Client: My target is an AcrR family transcriptional regulator from Mumia flava, possibly just one domain: MRSCVARVKKECSFYPRPMPRVTEEHRERRRRQILDAARRCFARQGFHQTSMSDLLAESGLSAGAFYGYYRSKSELVAAVADDAVGGVLGLITPLAHRDPPLPVRDFVREALRATDAYAFGPDGVARLAPQVWSEAVRDPVVAAALETRYRQVIDVVAEVVRHDQVAGRIDEQADAAEVAAVLLSTIMGYLLQRLLFASVDADPYAAALAAITGARGGPGTGAVR

My starting design is a 63-residue minibinder: MFEYLRKLVRAAGDDEEALREVAREALKAKRAGEISSEEMGELFDENVKFHDFFWDEEYKASQ

Here is the predicted structure of the unmutated complex.
């Protein structure tokens, strides 16, 4: 009885180039290559001004190979958006899981610092964010990707809020997810202001937010503090 | 369907409006399952401007 090994060896000697094999690792490297190329193109010249020729030149892929990974502009934009917000999530999750837990005020300051460095660094995504937000308003594919990441960020921030509720710093009757949503909206507003206007920095912004939420009042003024 | 679209892409050359018309036909054929993703990739390899216009038409149709 002949083994399968003998048949494989015979095929290799007739066809010296091996049959291409796509592993999950190879496919993920290609996906990363495309996402990084798209991010650079979109940051440089904008979503609408980026041609397929620009993307192919930047990624180094043929059109056919590229299409094997992303079948529509909406899918590519959604994937770039998903990746950018995933980067933010990777920065804030360790902050939310600190031991001892950070108070919300300190968490927000550190999250602003980390997000600022990420978004406005040399390869950052700050210029991409308004374009993605605009597309999410009109494109359900982009909107769905952002909603998924938004929910993940809210869950992480809500954990920090709940720790502050237990500690008596935030009203225990407030909905932690709604408080987290307000905090996220404030951070998004920071990124937009910093992108559009000259001198907006993370530390003064965090201090101003703390001044608003730290105002002293009687019991029952325990909205987001 | 592949050979039909290939002929239209080649005939269109660099003519933007012609390529957009072919892209709309190709999108319709793709959605109907009349052309495979691999066959679409071959058309894109022949004409990158066709790929750009196909994406534009796909984007418009998804709005």
């Amino acid at each position: 009885m002949r083994s399968c090994v003998a048949r494989v060896k015979k095929e290799c000697s007739f066809y010296p180039r091996p049959m291409p094999r796509v592993t999950e690792e190879h496919r993920e490297r290609r996906r990363r290559q495309i996402l990084d190329a798209a991010r650079r193109c979109f940051a440089r010249q904008g979503f609408h001004q980026t041609s397929m020729s620009d993307l192919l030149a930047e990624s180094g892929l043929s059109a056919g190979a590229f299409y094997g990974y992303y079948r529509s502009k909406s899918e590519l934009v959604a994937a770039v958006a998903d990746d950018a917000v995933g980067g933010v999530l990777g920065l804030i999750t360790p902050l939310a899981h600190r031991d001892p837990p950070l108070p919300v005020r300190d968490f927000v300051r550190e999250a602003l610092r980390a997000t600022d460095a990420y978004a406005f660094g040399p390869d950052g995504v700050a210029r991409l964010a308004p374009q993605v937000w605009s597309e999410a308003v009109r494109d359900p594919v982009v909107a769905a990707a952002l909603e998924t990441r938004y929910r993940q960020v809210i869950d992480v921030v809500a954990e920090v809020v709940r720790h502050d509720q237990v500690a008596g710093r935030i009203d225990e009757q407030a909905d932690a997810a709604e408080v987290a949503a307000v905090l996220l909206s404030t951070i998004m507003g920071y990124l937009l202001q910093r992108l559009l206007f000259a001198s907006v920095d993370a530390d003064p912004y965090a201090a101003a937010l703390a001044a608003i939420t730290g105002a002293r009042g009687g019991p029952g003024t325990g909205a987001v503090r | 369907m592949f050979e039909y679209l290939r002929k239209l892409v080649r005939a269109a050359g660099d003519d933007e409006e012609a390529l957009r018309e072919v892209a709309r036909e190709a999108l319709k054929a793709k959605r109907a399952g009349e052309i495979s993703s691999e066959e679409m990739g071959e058309l894109f390899d022949e004409n990158v401007k066709f790929h750009d216009f196909f994406w534009d038409e796909e984007y418009k149709a998804s709005q």

Where does it sit?

Consultant: On a mostly helical patch including the target's Met52, Ala63, Tyr67 and Lys73. All structures and outcomes here are computed, with effects judged by comparing predicted interfaces rather than by measurement. Each mutant is compared with the parent, the best design so far. Edited residues belong to the binder, and the partners they touch to the target.

Client: What about Tyr4Arg with Ser62Arg? Tyr4 has no steady partner, and Ser62 grazes Ser74.

Consultant: The pair is predicted to be advantageous and becomes the parent. Arg4 stays unengaged, while Arg62 hydrogen-bonds to Ser74 and forms a salt bridge with Asp139, probably the source of the gain.

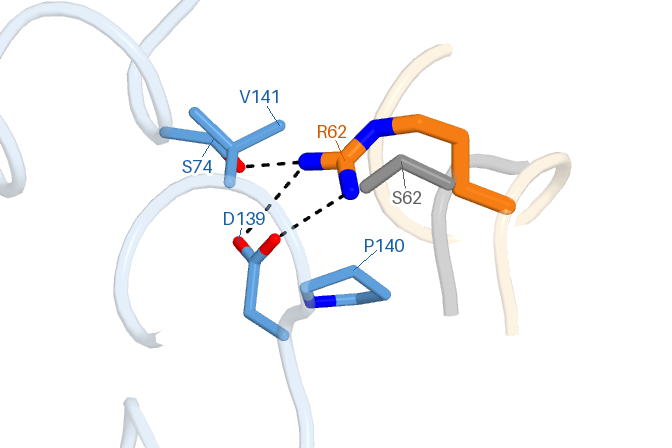
Ser62Arg near Ser74 and Asp139, with the old side chain gray, the new one orange and target residues blue. In every panel, a dashed line is a polar contact in that particular model; the discussion ignores those that don't recur across predictions.

Client: Lys30Tyr with Phe44Leu? Lys30 lies near the like-charged Arg71, and Phe44 rests on Tyr67.

Consultant: These are predicted to be very damaging. No reliable placement emerges, so contacts cannot explain it.

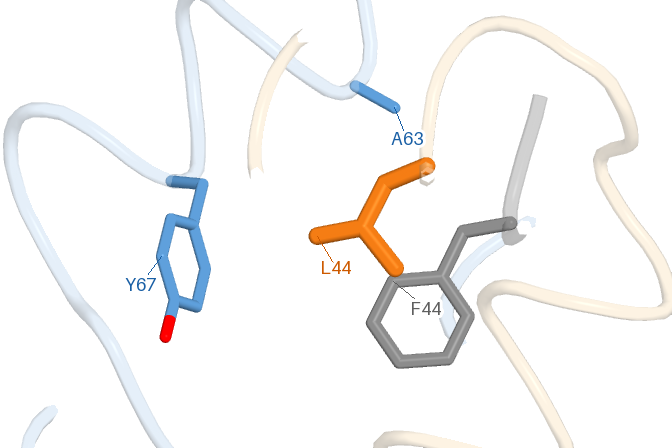
Phe44Leu beside the target's Ala63 and Tyr67.

Client: Phe44Met with Trp55Gln? Besides Phe44's contact with Tyr67, Trp55 spreads across Met52, Phe66 and Arg71 through Lys73.

Consultant: Severe damage is predicted, again without a convincing pose. Losing two aromatic surfaces might matter, but neither edit is isolated.

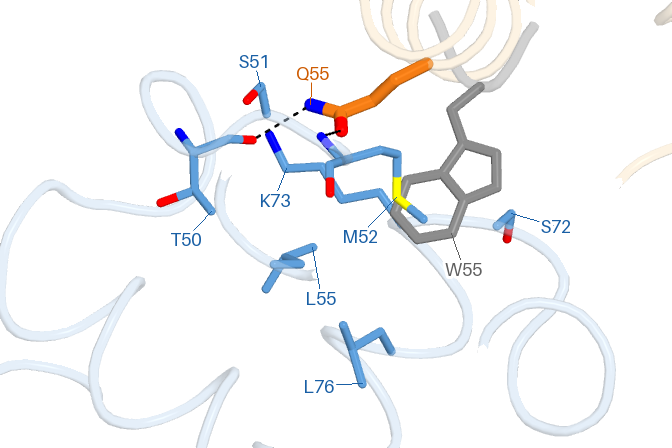
Trp55Gln near the target's Met52, Ser72 and Lys73.

Client: Lys30Asn with Glu58Thr? Lys30 neighbors Arg71, and Glu58 brushes Ser72.

Consultant: This mutant is predicted to be damaging. Its placement is uncertain and the cause unclear.

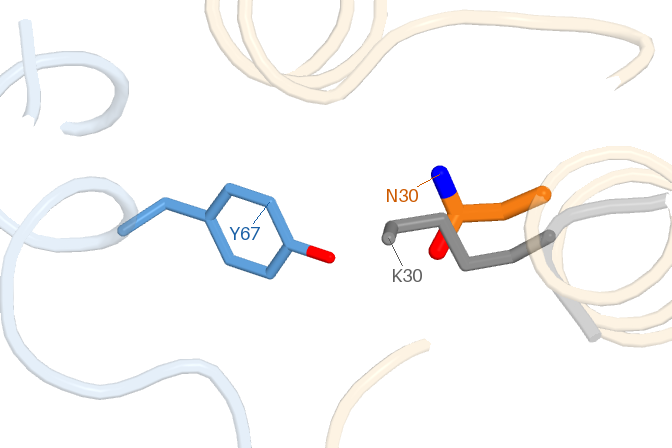
Lys30Asn near the target's Tyr67.

Client: His51Phe alone? That histidine, on helix 4, touches Met52 and Tyr67.

Consultant: It is predicted to be advantageous and is carried forward. Phe51 keeps both partners and adds Ala63 and Phe66. A nonpolar ring likely suits this greasy hollow better than polar histidine.

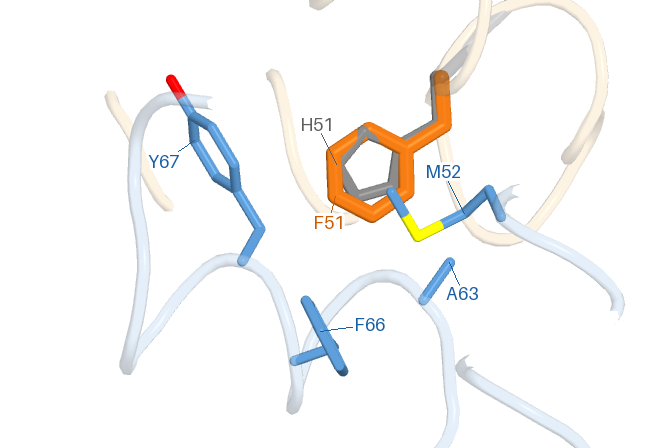
His51Phe among the target's Met52, Ala63, Phe66 and Tyr67.

Client: Phe51Trp with Tyr59Phe? Phe51 occupies that hollow, while Tyr59 touches Lys73 and hydrogen-bonds to Glu135.

Consultant: Together they are predicted to be strongly damaging. Trp51 additionally reaches Leu56, but the binder's Trp55 loses Phe66 and Tyr70, suggesting crowding. Phe59, lacking the hydroxyl that bonded to Glu135, shifts to Arg138 and Asp139.

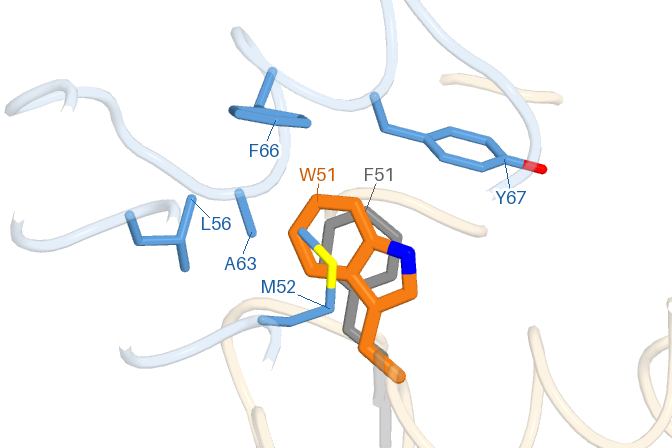
Phe51Trp among the target's Met52, Leu56, Phe66 and Tyr67.

Client: Asp45Glu with Arg62Tyr? Asp45 bonds to the backbone of Ala63 and Gly64, and Arg62 holds Ser74 and Asp139.

Consultant: The prediction is damaging. Glu45 keeps the Gly64 bond and adds one to the target's Ser62, but Tyr62 merely leans on Val141. The missing salt bridge is a plausible cause.

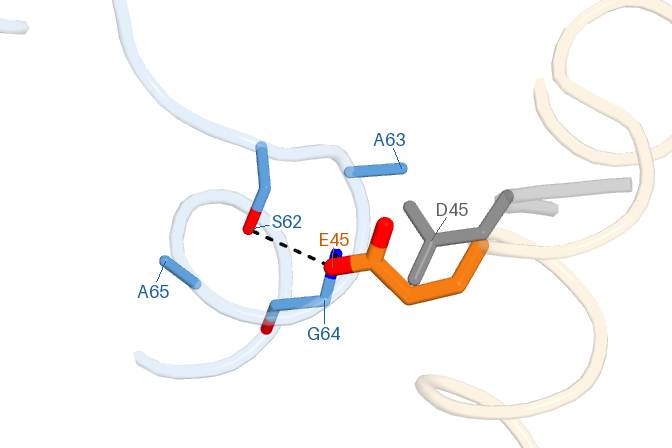
Asp45Glu beside the target's Ser62, Ala63 and Gly64.

Client: Val48Trp with Asp56Asn? Val48 nestles against Met52, Ser53 and Leu56, and Asp56 skims Lys73.

Consultant: They are predicted to be highly damaging. Trp48 retains only Leu56, Asn56 still skims Lys73, and the binder's Trp55 loses Arg71. Tryptophan may be too bulky at 48.

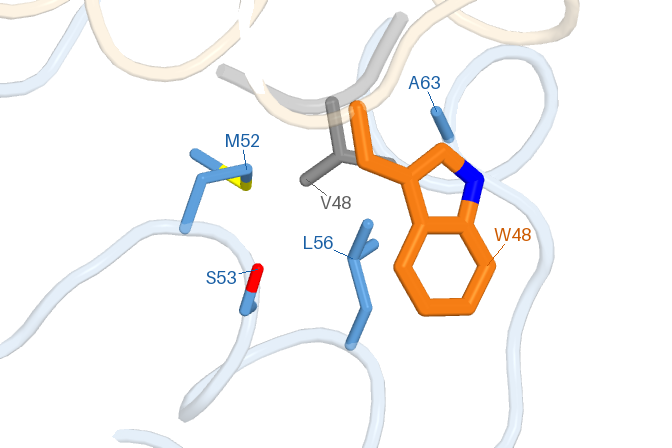
Val48Trp near the target's Met52, Ser53 and Leu56.

Client: Lys30Glu with Phe51Ile? Lys30 just reaches Tyr67, and Phe51 contacts Met52, Ala63, Phe66 and Tyr67.

Consultant: The combination is predicted to be damaging. Glu30 gains a hydrogen bond to Tyr67 and a salt bridge with Arg71, yet Ile51 loses Ala63 and Phe66. Underfilling the hollow may outweigh the charge pairing.

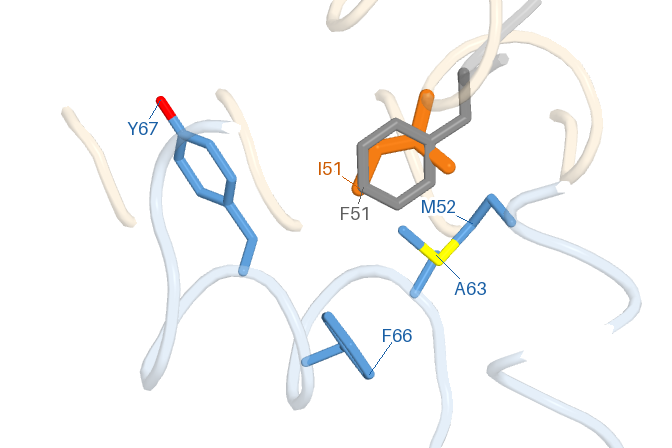
Phe51Ile among the target's Met52, Ala63, Phe66 and Tyr67.

Client: Phe44Ile with Trp55Asp? Phe44 meets Tyr67, while Trp55 covers Met52, Phe66, Leu76 and Tyr70 through Lys73.

Consultant: This pair is predicted to be advantageous, giving a new parent. Ile44 touches both Ala63 and Tyr67. Asp55 sheds most of tryptophan's contacts but keeps Met52 and bonds to Lys73's backbone. The binder's Asp45 loses its backbone bonds, while its Asp52 gains one to Ser53. The helices may seat better, though neither edit can take sole credit.

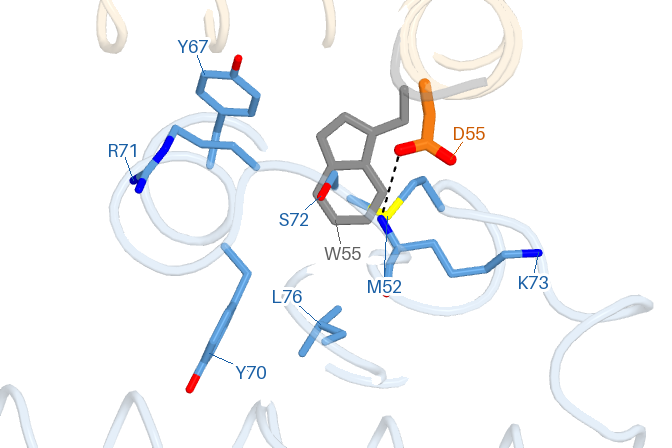
Trp55Asp near the target's Met52, Ser72 and Lys73.

Client: Ser37Met with Tyr59Trp? Ser37, on helix 3, touches Tyr67, and Tyr59 bonds to Glu135 and lies against Asp139.

Consultant: These edits are predicted to be damaging. Met37 adds Gly68, but Trp59 trades its partners for Arg138. As with phenylalanine there, losing the Glu135 bond may be costly.

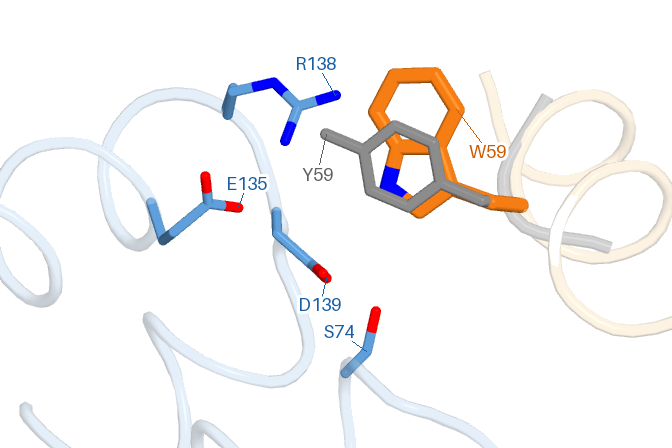
Tyr59Trp near the target's Glu135, Arg138 and Asp139.

Client: Gly41Asn with Glu58Gln? Gly41 lightly meets Ala63 and Gly64, as Glu58 does Ser72.

Consultant: Heavy damage is predicted. Asn41 presses on Gly64 and Gln58 bonds to Arg71's backbone, but the binder's Lys30 and Ser37 lose Tyr67. A side chain at 41 may wedge the helices apart.

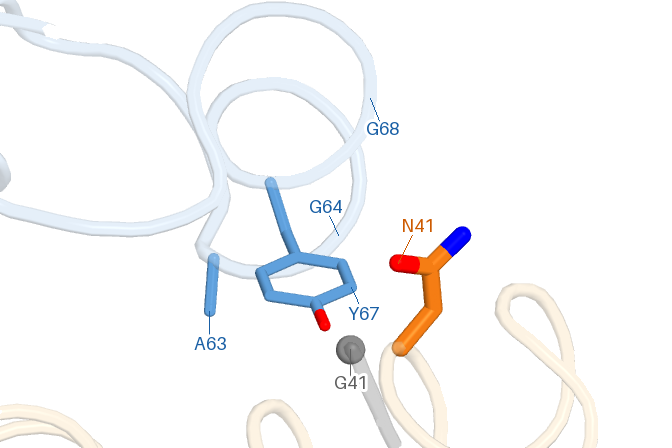
Gly41Asn beside the target's Ala63, Gly64 and Tyr67.

Client: Met40Thr with Asp55Leu? Met40 lies on Tyr67, and Asp55 engages Met52 and Lys73's backbone.

Consultant: The mutant is predicted to be very damaging and has no dependable pose. Leucine's side chain cannot hydrogen-bond, and threonine offers less reach, so either could contribute.

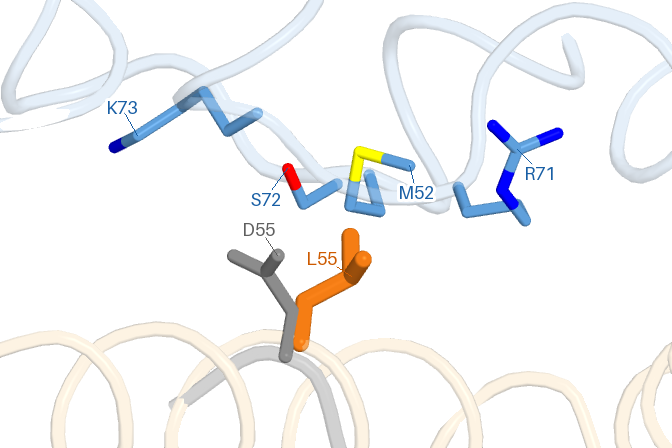
Asp55Leu, overlaid on the parent's pose, near the target's Met52 and Lys73.

Client: Val9Ala? This helix 1 valine has no stable target contact.

Consultant: It is predicted to be damaging. Alanine has none either, so the interface offers no explanation. The binder's own packing might suffer.

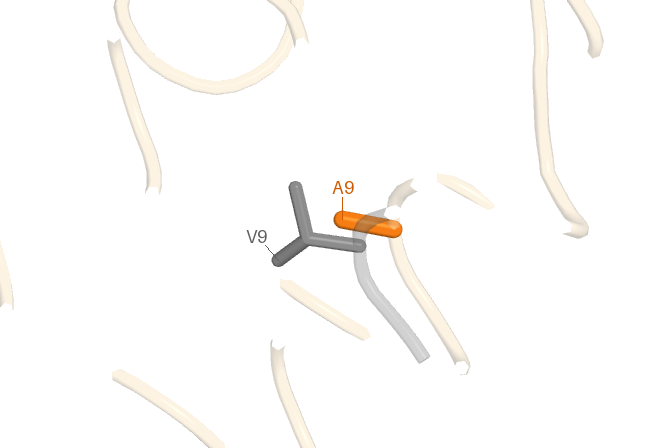
Val9Ala, with no target residue close enough to draw.

Client: Lys30Val with Asp52Trp? Lys30 rests against Tyr67, while Asp52 bonds to Ser53's side chain and the backbone of Met52 and Ser53.

Consultant: They are predicted to be severely damaging, leaving no trustworthy placement. Tryptophan probably cannot replace a compact hydrogen-bond acceptor at the start of that target helix.

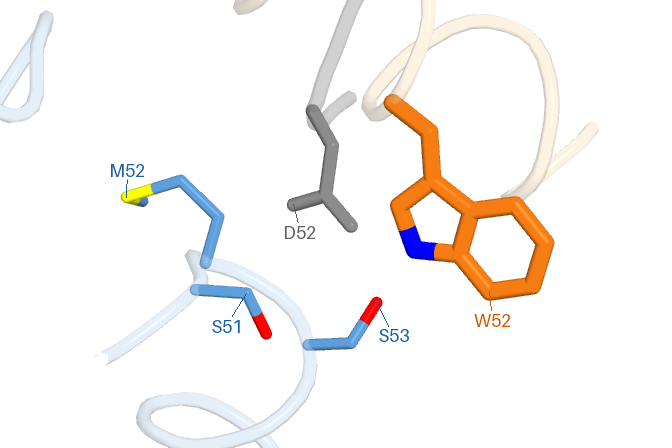
Asp52Trp beside the target's Ser51, Met52 and Ser53.

Client: Asp55Gly with Arg62Thr? Asp55 contacts Met52 and Lys73, and Arg62 contacts Ser74, Asp139 and Val141.

Consultant: This too is predicted to be very damaging, with the pose unresolved. Removing two polar anchors is a likely reason, and glycine may also loosen helix 4.

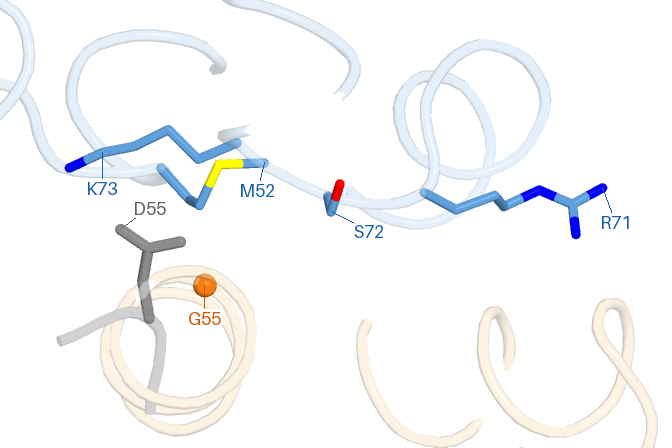
Asp55Gly near the target's Met52, Ser72 and Lys73.

Client: Val48Ser with Asp52Asn? Val48 touches Ser53, and Asp52 bonds to Met52 and Ser53.

Consultant: Major damage is predicted, and no clear pose forms. Losing a nonpolar surface, a negative charge or both could be responsible.

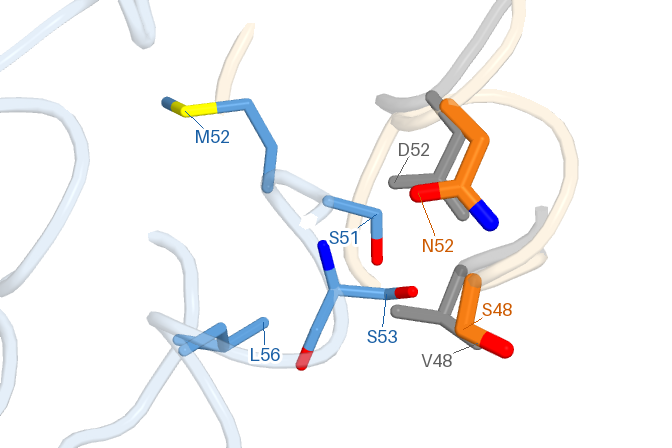
Asp52Asn and Val48Ser, overlaid on the parent's pose, near the target's Met52, Ser53 and Leu56.

Client: Gly41Ile with Asp52Asn? Gly41 sits close to Ala63 and Gly64, and Asp52 has those same bonds.

Consultant: The pair is predicted to be strongly damaging. Asn52 preserves the bonds, while Ile41 meets Gly64 and Tyr67, and the binder's Lys30 and Ser37 again lose Tyr67. That suggests crowding at 41, though the lost charge may also count.

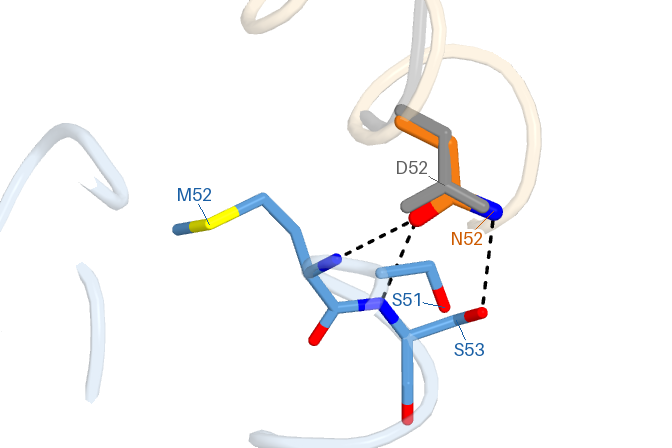
Asp52Asn beside the target's Ser51, Met52 and Ser53.

Client: Which design comes out best?

Consultant: The one carrying Tyr4Arg, Phe44Ile, His51Phe, Trp55Asp and Ser62Arg, predicted to be far better than the start, with a confidently modelled interface: MFERLRKLVRAAGDDEEALREVAREALKAKRAGEISSEEMGELIDENVKFFDFFDDEEYKARQ

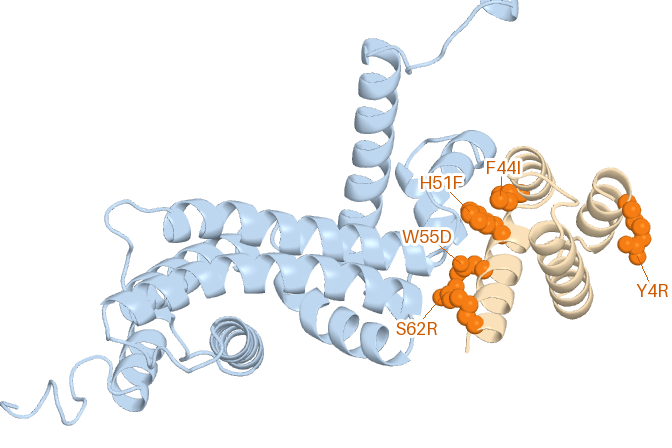
The final complex, target pale blue and binder pale orange, with side chains that differ from the start as orange spheres.

Client: So what does this target want from a binder?

Consultant: The predictions favor a nonpolar center with polar anchors alongside. Phenylalanine at binder position 51, the only gain isolated by a single edit, fits against the target's Met52, Leu56, Phe66 and Tyr67. The binder's Lys30, Ser37, Met40 and Ile44 surround Tyr67, and compact Val48 meets Ser53.

Along helix 4, they favor aspartates at 52 and 55 for the target's backbone at Met52, Ser53 and Lys73, tyrosine at 59 for Glu135, and arginine at 62 for Ser74 and Asp139.

They disfavor bulk at binder positions 41, 48 and 52, tryptophan or isoleucine at 51, and removal of those anchors, although these warnings all come from paired edits. Trimming the binder's Val9 is also disfavored, despite its lack of steady target contact.